Interviewer: A helical tryptophan meets both chains of our antibody Fv. It belongs to the target, an archaeal peptidyl-tRNA hydrolase.

Target: MKQAIVVRKDLKMKCGKIAGQVAHASLISYREQVKKDNDKAWCWVFRNQPKIVLKVRSEEEIKSVESKCKKLGVNCALVHDAGKTQIEPNTLTAIGIGPDEDDIIDSIVEDLKLL

Starting Fv, numbered sequentially along each chain: VH: QVQLPESGPRLVKPSETLSLTCSVSGESISNSNFAWTWIRQHPGKGLEWIGNILANGITAYSPSLKTRLTISIDTSKNQFYLRLNSATAADTAVYYCARHAGYDDEDFWYDPGMSVWGQGTTVTVSS VL: DIVMTQSPLSLPVTPGEPASISCRSSQSLLYSNGNNYLDWYLQKPGQSPQLLIYLASNRASGVPDRFSGSGSGTYFTLKISRVEAEDVGVYYCMQHYSARFTFGQGTKVEIK

Computed backbone of the complex, before any changes:
């Protein structure tokens, strides 16, 4: 069981802002998975909530990841920034994926680079 | 010396709620390495898992009991609870609580698995 | 849910002889970290269950070395190299690969 979080590197966010977007994505993705498949959420929490963080260079790449998740029936959650600092309001910044089985998560993010 | 005594009424009338408490001593119930577990055993039968709860309150339930079952945790009292609504004679059993330790290759203070059990409490559902 | 099937359900033994109990799961218990999420428990007469083997092959603290576990995926074995009178009781395999744990039916070991 692991969670993948994919962030946009093209937005030039400072590391503190990136960390905040990762935290939002992780929490939103988890809360949605509790509703959709509680047992997967339970296993992920009990197994110390493993996470991987990856980067992409565009909004289109995040949308491509979302499309893969939908085709496979894998939970995901988009994160839009409120626009209070550094970037424009309602900017798509990240996607949280799962938590789900390791092989399923890997199949979705296999072509992406770690942050 | 971790201890998990079960407590609650030993006789429950049909249609009433079966309610049990597991009191944890010698260990913090807030420890994230543990799942707090209820198991029962009908007379002359095998072990039946009822459900788990984690310190953050997330639960997992046996599908056969899920519609009647609530497991809850009170970290301030170091206790977790079983409530089984609409009890029937089929709920007559010995009820155990247990501590299930997760595997962590960096943490070897505990044997993984249910290495700590309560002594069990017999609950009879009868008019 | 993952179904756990034990064989045999009853096992009369002679003290000093070996004993073997098998457990089969309806799906693989092998997790991505290389561990099989299968434990063995013993319930001696009149007692609470006790952990014998965790993660298929590891003896719990205080368990004699005559007990050993093996297997992977969907098929697991508990062996007692030389049965002693204190080993009588009901043996259970249990999977915790899923959030919803399941026990096998139990194997009653008794002296014949």
């Amino acid at each position: 069981m692991k969670q993948a979080i994919v962030v946009r590197k093209d937005l030039k966010m400072k590391c503190g802002k990136i960390a905040g977007q990762v935290a939002h994505a992780s929490l939103i993705s988890y809360r949605e998975q509790v509703k959709k498949d509680n047992d997967k959420a339970w296993c992920w929490v009990f197994r110390n909530q493993p996470k991987i963080v990856l980067k992409v260079r565009s909004e289109e790449e995040i949308k491509s990841v979302e499309s893969k998740c939908k085709k496979l029936g894998v939970n995901c959650a988009l994160v839009h920034d409120a626009g209070k600092t550094q970037i424009e309001p309602n900017t798509l910044t990240a996607i949280g994926i799962g938590p789900d089985e390791d092989d399923i998560i890997d199949s979705i993010v296999e072509d992406l680079k770690l942050l | 010396q971790v201890q998990l005594p079960e407590s609650g009424p030993r006789l429950v009338k049909p249609s009433e709620t079966l309610s049990l408490t597991c009191s944890v001593s010698g260990e913090s119930i807030s420890n994230s390495n543990f799942a707090w577990t209820w198991i029962r055993q009908h007379p002359g039968k095998g072990l039946e898992w009822i459900g788990n709860i984690l310190a953050n309150g997330i639960t997992a339930y046996s599908p056969s009991l899920k519609t009647r079952l609530t497991i809850s945790i009170d970290t301030s009292k170091n206790q977790f609870y079983l409530r089984l609504n609409s009890a029937t004679a089929a709920d007559t059993a010995v009820y155990y609580c247990a501590r299930h330790a997760g595997y962590d290759d960096e943490d070897f203070w505990y044997d993984p698995g249910m290495s700590v059990w309560g002594q069990g409490t017999t609950v009879t559902v009868s008019s | 849910d993952i179904v756990m099937t034990q064989s045999p359900l009853s096992l009369p033994v002679t003290p000093g002889e070996p004993a073997s109990i098998s457990c089969r799961s309806s799906q693989s218990l092998l997790y991505s970290n290389g561990n099989n999420y299968l434990d063995w428990y013993l319930q001696k007469p009149g007692q609470s269950p006790q952990l014998l083997i965790y993660l298929a092959s590891n003896r719990a603290s205080g368990v004699p070395d005559r007990f050993s576990g093996s297997g992977s995926g969907t098929y697991f074995t508990l062996k007692i190299s030389r049965v002693e009178a204190e080993d009588v009781g009901v043996y259970y395999c249990m999977q915790h690969y899923s959030a919803r744990f399941t026990f096998g039916q139990g194997t009653k070991v008794e002296i014949k």

What surrounds it?

Designer: That is Trp42, with the target's Asp39, Phe46 and Arg47 nearby. All structures and binding outcomes here are computed, with nothing measured. Each mutant is compared with the incumbent, the best design so far.

Interviewer: Heavy-chain Ala35 rests against the target's Trp42 and Phe46. After Ala35Leu, does predicted binding go down?

Designer: Yes, sharply, and no reliable pose emerges. Leucine probably needs more room than those rings leave.

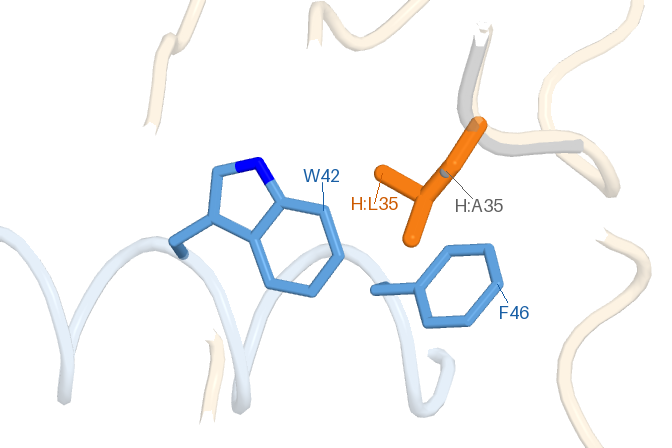
Heavy-chain Ala35Leu overlaid on the incumbent's pose near Trp42 and Phe46, with the old side chain gray, the new orange and the target blue. Dashes in these pictures mark polar contacts in a single prediction; some don't hold up in repeat predictions, and the text doesn't count them.

Interviewer: Heavy-chain His100 contacts the target's Phe46. Suppose His100Phe is introduced?

Designer: Probably little change. Phenylalanine keeps that contact, one flat ring apparently serving for another.

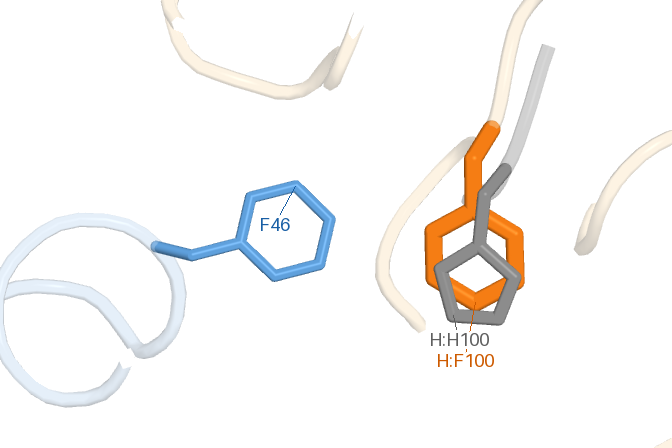
Heavy-chain His100Phe beside the target's Phe46.

Interviewer: Next, heavy-chain Ile58Leu + His100Met + Asp104Thr with light-chain Arg100Pro. On the target, Ile58 meets Tyr30, Asn38, Ala41 and Trp42, His100 meets Phe46, Asp104 grazes Asn48, and Arg100 salt-bridges Asp39. Is predicted binding preserved, improved or reduced?

Designer: Reduced. Leu58 contacts Val34 and Trp42, Met100 keeps Phe46, and Thr104 has no stable partner. Heavy-chain Asn56 loses its hydrogen bond to Tyr30, and light-chain Ala99 leaves Trp42. Proline cannot keep the salt bridge, a plausible but unisolated cause.

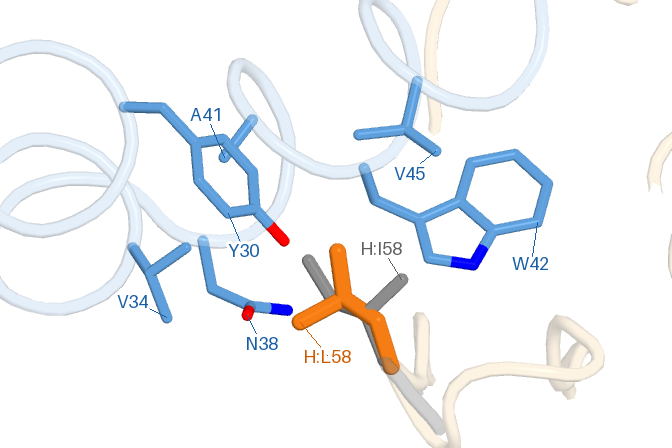
Heavy-chain Ile58Leu among the target's Tyr30, Val34, Asn38, Ala41, Trp42 and Val45.

Interviewer: Heavy-chain Asn33 and Phe34 graze the target's Phe46, while light-chain Tyr31 lies against its Arg47 and hydrogen-bonds to its Met1 backbone. Does heavy-chain Asn33Asp + Phe34Met + Ile58Lys with light-chain Tyr31Gln lower predicted binding?

Designer: Yes, greatly, leaving no trustworthy pose. Lysine's charge in a largely nonpolar patch is one suspect among several.

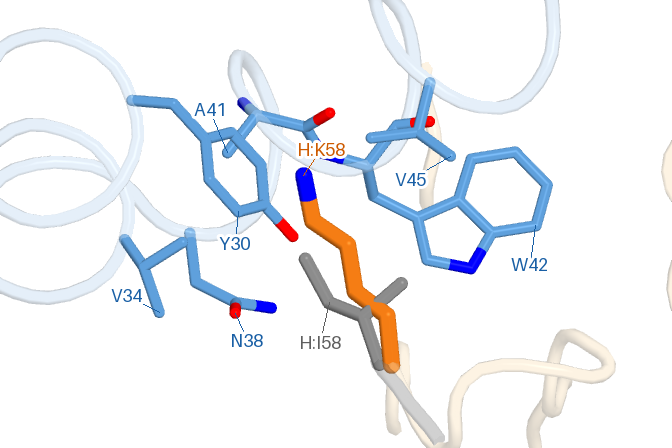
Heavy-chain Ile58Lys overlaid on the incumbent's pose near the target's Tyr30, Val34 and Trp42.

Interviewer: Suppose light-chain Arg100Tyr alone replaces the partner of the target's Asp39?

Designer: Binding would probably weaken drastically, and the pose becomes uncertain. Neutral tyrosine, like proline, cannot form the salt bridge, which suggests the charge matters.

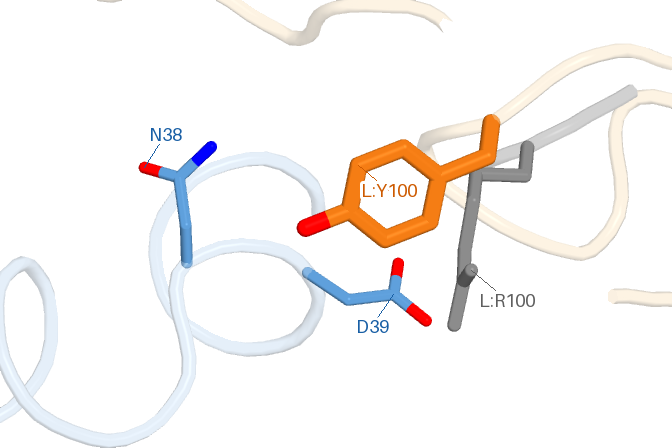
Light-chain Arg100Tyr near the target's Asn38 and Asp39.

Interviewer: How does heavy-chain Ile58Arg, beside the target's Tyr30 and Trp42, affect predicted binding?

Designer: It is strongly reduced, without a dependable pose. A long, charged side chain seems unsuited to this patch, consistent with the lysine mutant.

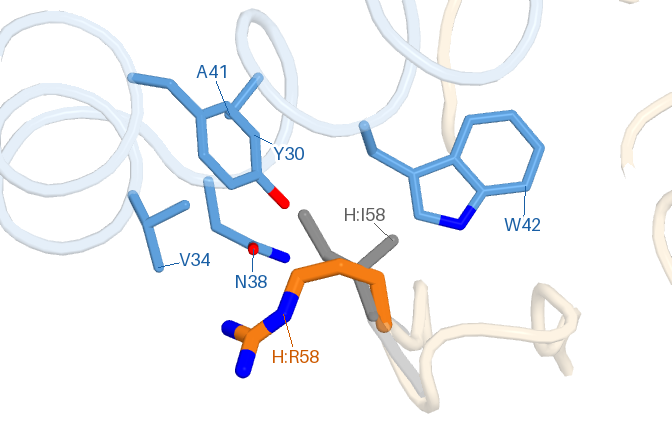
Heavy-chain Ile58Arg near the target's Tyr30, Val34, Asn38, Ala41 and Trp42.

Interviewer: Now heavy-chain Phe34Tyr with light-chain Tyr37Phe + His96Asp + Ser98His. Phe34 brushes the target's Phe46 and Ser98 its Cys43; Tyr37 presses against its Arg47, which His96 binds through a backbone hydrogen bond. Does predicted binding fall?

Designer: Yes. Phe37 and Asp96 retain those contacts, His98 skims Glu101, and Tyr34 has no lasting partner. But light-chain Tyr31 and Tyr97 lose their hold on Arg47, which may explain the decline.

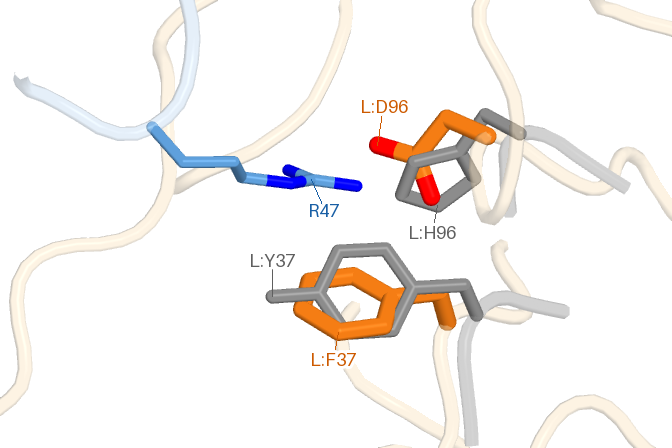
Light-chain His96Asp + Tyr37Phe around the target's Arg47.

Interviewer: Heavy-chain Asn52, Leu54 and Ala60 all touch the target's Trp42, with Leu54 also reaching Val45 and Phe46. Suppose we combine heavy-chain Asn52Tyr + Leu54Trp + Ala60Ile with light-chain His96Asp?

Designer: Binding would likely be far weaker, and no credible pose appears. The larger side chains may crowd Trp42, though none can be blamed individually.

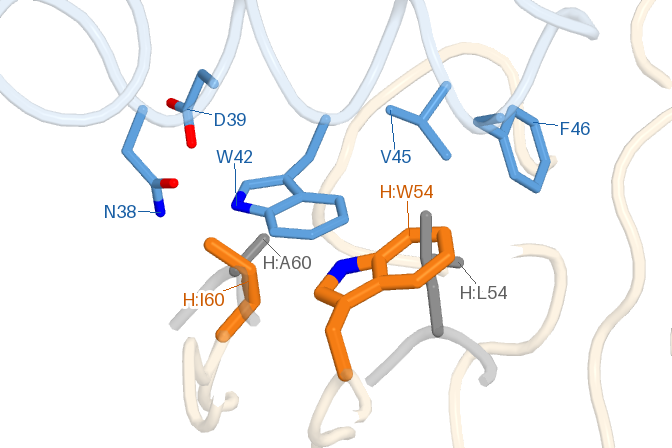
Heavy-chain Leu54Trp + Ala60Ile overlaid on the incumbent's pose near the target's Trp42, Val45 and Phe46.

Interviewer: Heavy-chain Gly102, like Asn33, only brushes the target's Phe46. Is predicted binding preserved, improved or reduced by heavy-chain Asn33Phe + Asn52Lys + Ile58Pro + Gly102Met?

Designer: Greatly reduced, with the pose unresolved. Lysine may intrude on Trp42, or proline may distort the binder's backbone.

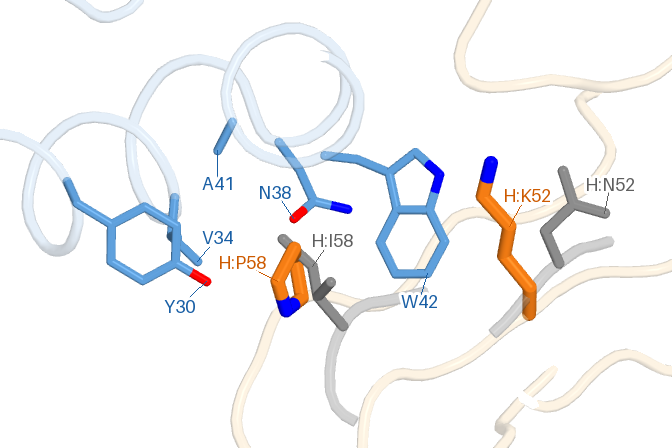
Heavy-chain Ile58Pro + Asn52Lys overlaid on the incumbent's pose near the target's Tyr30 and Trp42.

Interviewer: Heavy-chain Ile58Leu + light-chain His96Asn changes neighbors of the target's Trp42 and Arg47. Does predicted binding drop?

Designer: No, it stays about level. Leu58 contacts Val34, Ala41, Trp42 and Val45 and makes a backbone hydrogen bond to Trp42, perhaps offsetting heavy-chain Asn56's lost bond to Tyr30. Asn96 keeps the Arg47 backbone bond, which needs no particular side chain.

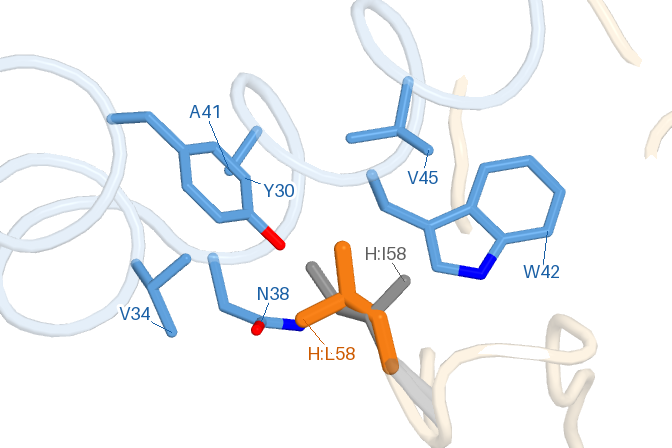
Heavy-chain Ile58Leu near the target's Val34, Ala41, Trp42 and Val45.

Interviewer: Light-chain Tyr97 also has a backbone hydrogen bond to the target's Arg47. Suppose Tyr97Arg is introduced?

Designer: Binding would likely improve, and this becomes the incumbent. Arg97 keeps that bond and adds a salt bridge to the target's Glu101, apparently outweighing repulsion from nearby Arg47.

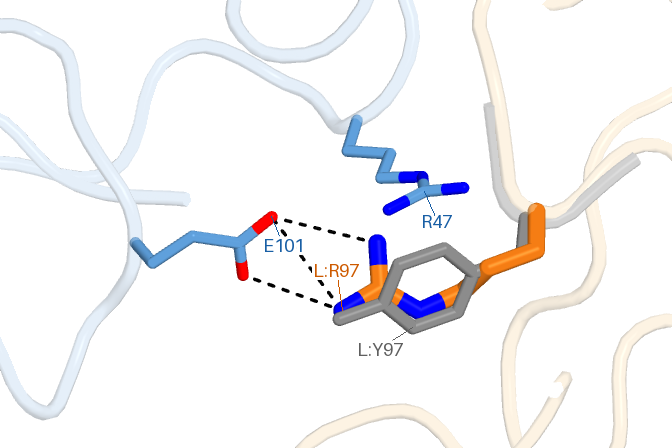
Light-chain Tyr97Arg with the target's Arg47 and Glu101.

Interviewer: Heavy-chain Ile58 now touches the target's Asn38, Ala41 and Trp42, while heavy-chain Ser115 has no regular contact. What is predicted for Ile58Leu + Ser115Asn?

Designer: Improved binding, so both carry forward. Leu58 meets Val34, Trp42 and Val45, while Asn115 stays unengaged. Better nonpolar fit is possible, but earlier mutants containing this leucine gained nothing, so credit is uncertain.

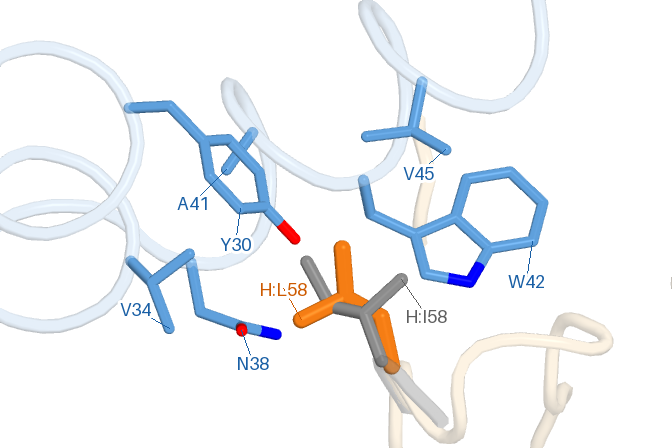
Heavy-chain Ile58Leu beside the target's Val34, Trp42 and Val45.

Interviewer: Light-chain Ser98 skims the target's Cys43. Does Ser98Thr lower predicted binding?

Designer: No, it holds about steady. Threonine only grazes Cys43 and Arg47, probably too lightly to matter, and serine stays.

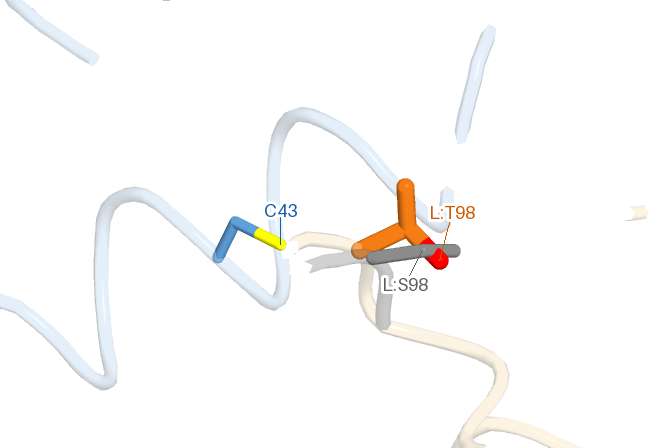
Light-chain Ser98Thr near the target's Cys43.

Interviewer: Suppose we make heavy-chain His100Phe + Tyr103Ile + Asp107Asn with light-chain Phe101Asn? His100 touches the target's Phe46 and Phe101 its Trp42; the others have no consistent partner.

Designer: Binding would likely improve, giving a new incumbent. Phe100 keeps Phe46, Ile103 brushes Asn48, and heavy-chain Leu58 gains Tyr30, while neither new asparagine holds a contact. His100Phe alone changed little earlier, and these contacts don't clearly explain the gain.

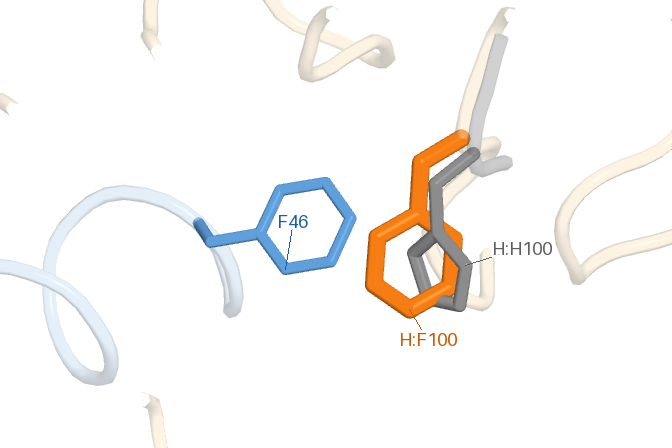
Heavy-chain His100Phe against the target's Phe46.

Interviewer: Consider heavy-chain Leu54Trp + Phe100Met with light-chain Tyr31Gln + Tyr37Glu. The first pair of positions contacts the target's Phe46, the second its Arg47. Is predicted binding preserved, improved or reduced?

Designer: Severely reduced, with no convincing pose. Crowding by tryptophan or losing the rings beside Arg47 could each contribute.

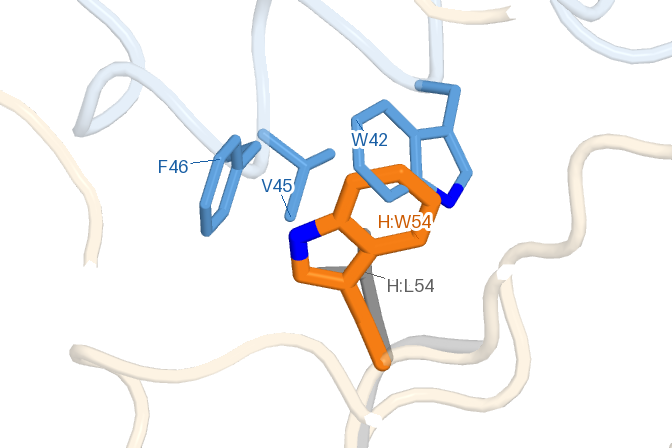
Heavy-chain Leu54Trp overlaid on the incumbent's pose near the target's Trp42, Val45 and Phe46.

Interviewer: Light-chain Tyr31 still holds the target's Met1 backbone and Arg47. After Tyr31Arg, does predicted binding go down?

Designer: Yes, steeply. Arg31 touches Met1 and salt-bridges Glu101, and light-chain Ala99 gains a backbone bond to Asp39. But light-chain Ser32 loses the target's Asp102, and light-chain Arg97 loses its bond to Arg47. Another positive charge so near Arg47, replacing a ring, probably unsettles this corner.

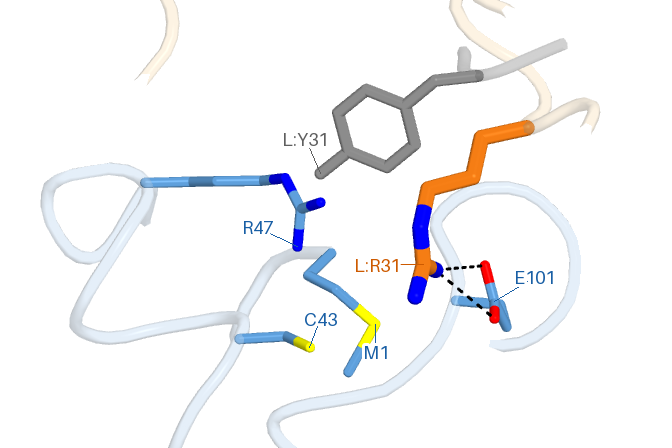
Light-chain Tyr31Arg among the target's Met1, Cys43, Arg47 and Glu101.

Interviewer: Which design comes out best?

Designer: The one with heavy-chain Ile58Leu + His100Phe + Tyr103Ile + Asp107Asn + Ser115Asn and light-chain Tyr97Arg + Phe101Asn. Its modelled interface is confident, and its predicted binding far exceeds the start's.

Final Fv: VH: QVQLPESGPRLVKPSETLSLTCSVSGESISNSNFAWTWIRQHPGKGLEWIGNILANGLTAYSPSLKTRLTISIDTSKNQFYLRLNSATAADTAVYYCARFAGIDDENFWYDPGMNVWGQGTTVTVSS VL: DIVMTQSPLSLPVTPGEPASISCRSSQSLLYSNGNNYLDWYLQKPGQSPQLLIYLASNRASGVPDRFSGSGSGTYFTLKISRVEAEDVGVYYCMQHRSARNTFGQGTKVEIK

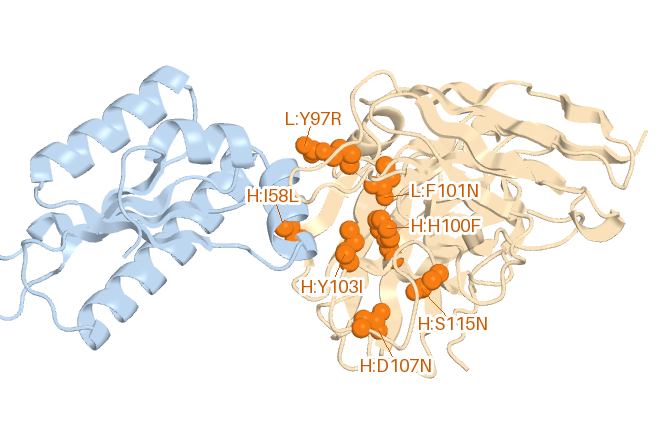
The final complex, target pale blue and binder pale orange, with substituted side chains as orange spheres.

Interviewer: What does this target want from a binder?

Designer: The predictions favor a close, uncharged fit around its Trp42 and Phe46: on the heavy chain, small Ala35, leucine or isoleucine at 58, a ring at 100, and Asn52, Leu54 and Ala60 left alone. On the light chain, they favor Arg100 for the target's Asp39, Arg97 for its Glu101, and Tyr31, Tyr37 and the backbone at 96 and 97 around its Arg47. They disfavor extra bulk beside Trp42, positive charge at heavy-chain 58 or light-chain 31, and giving up the Asp39 salt bridge.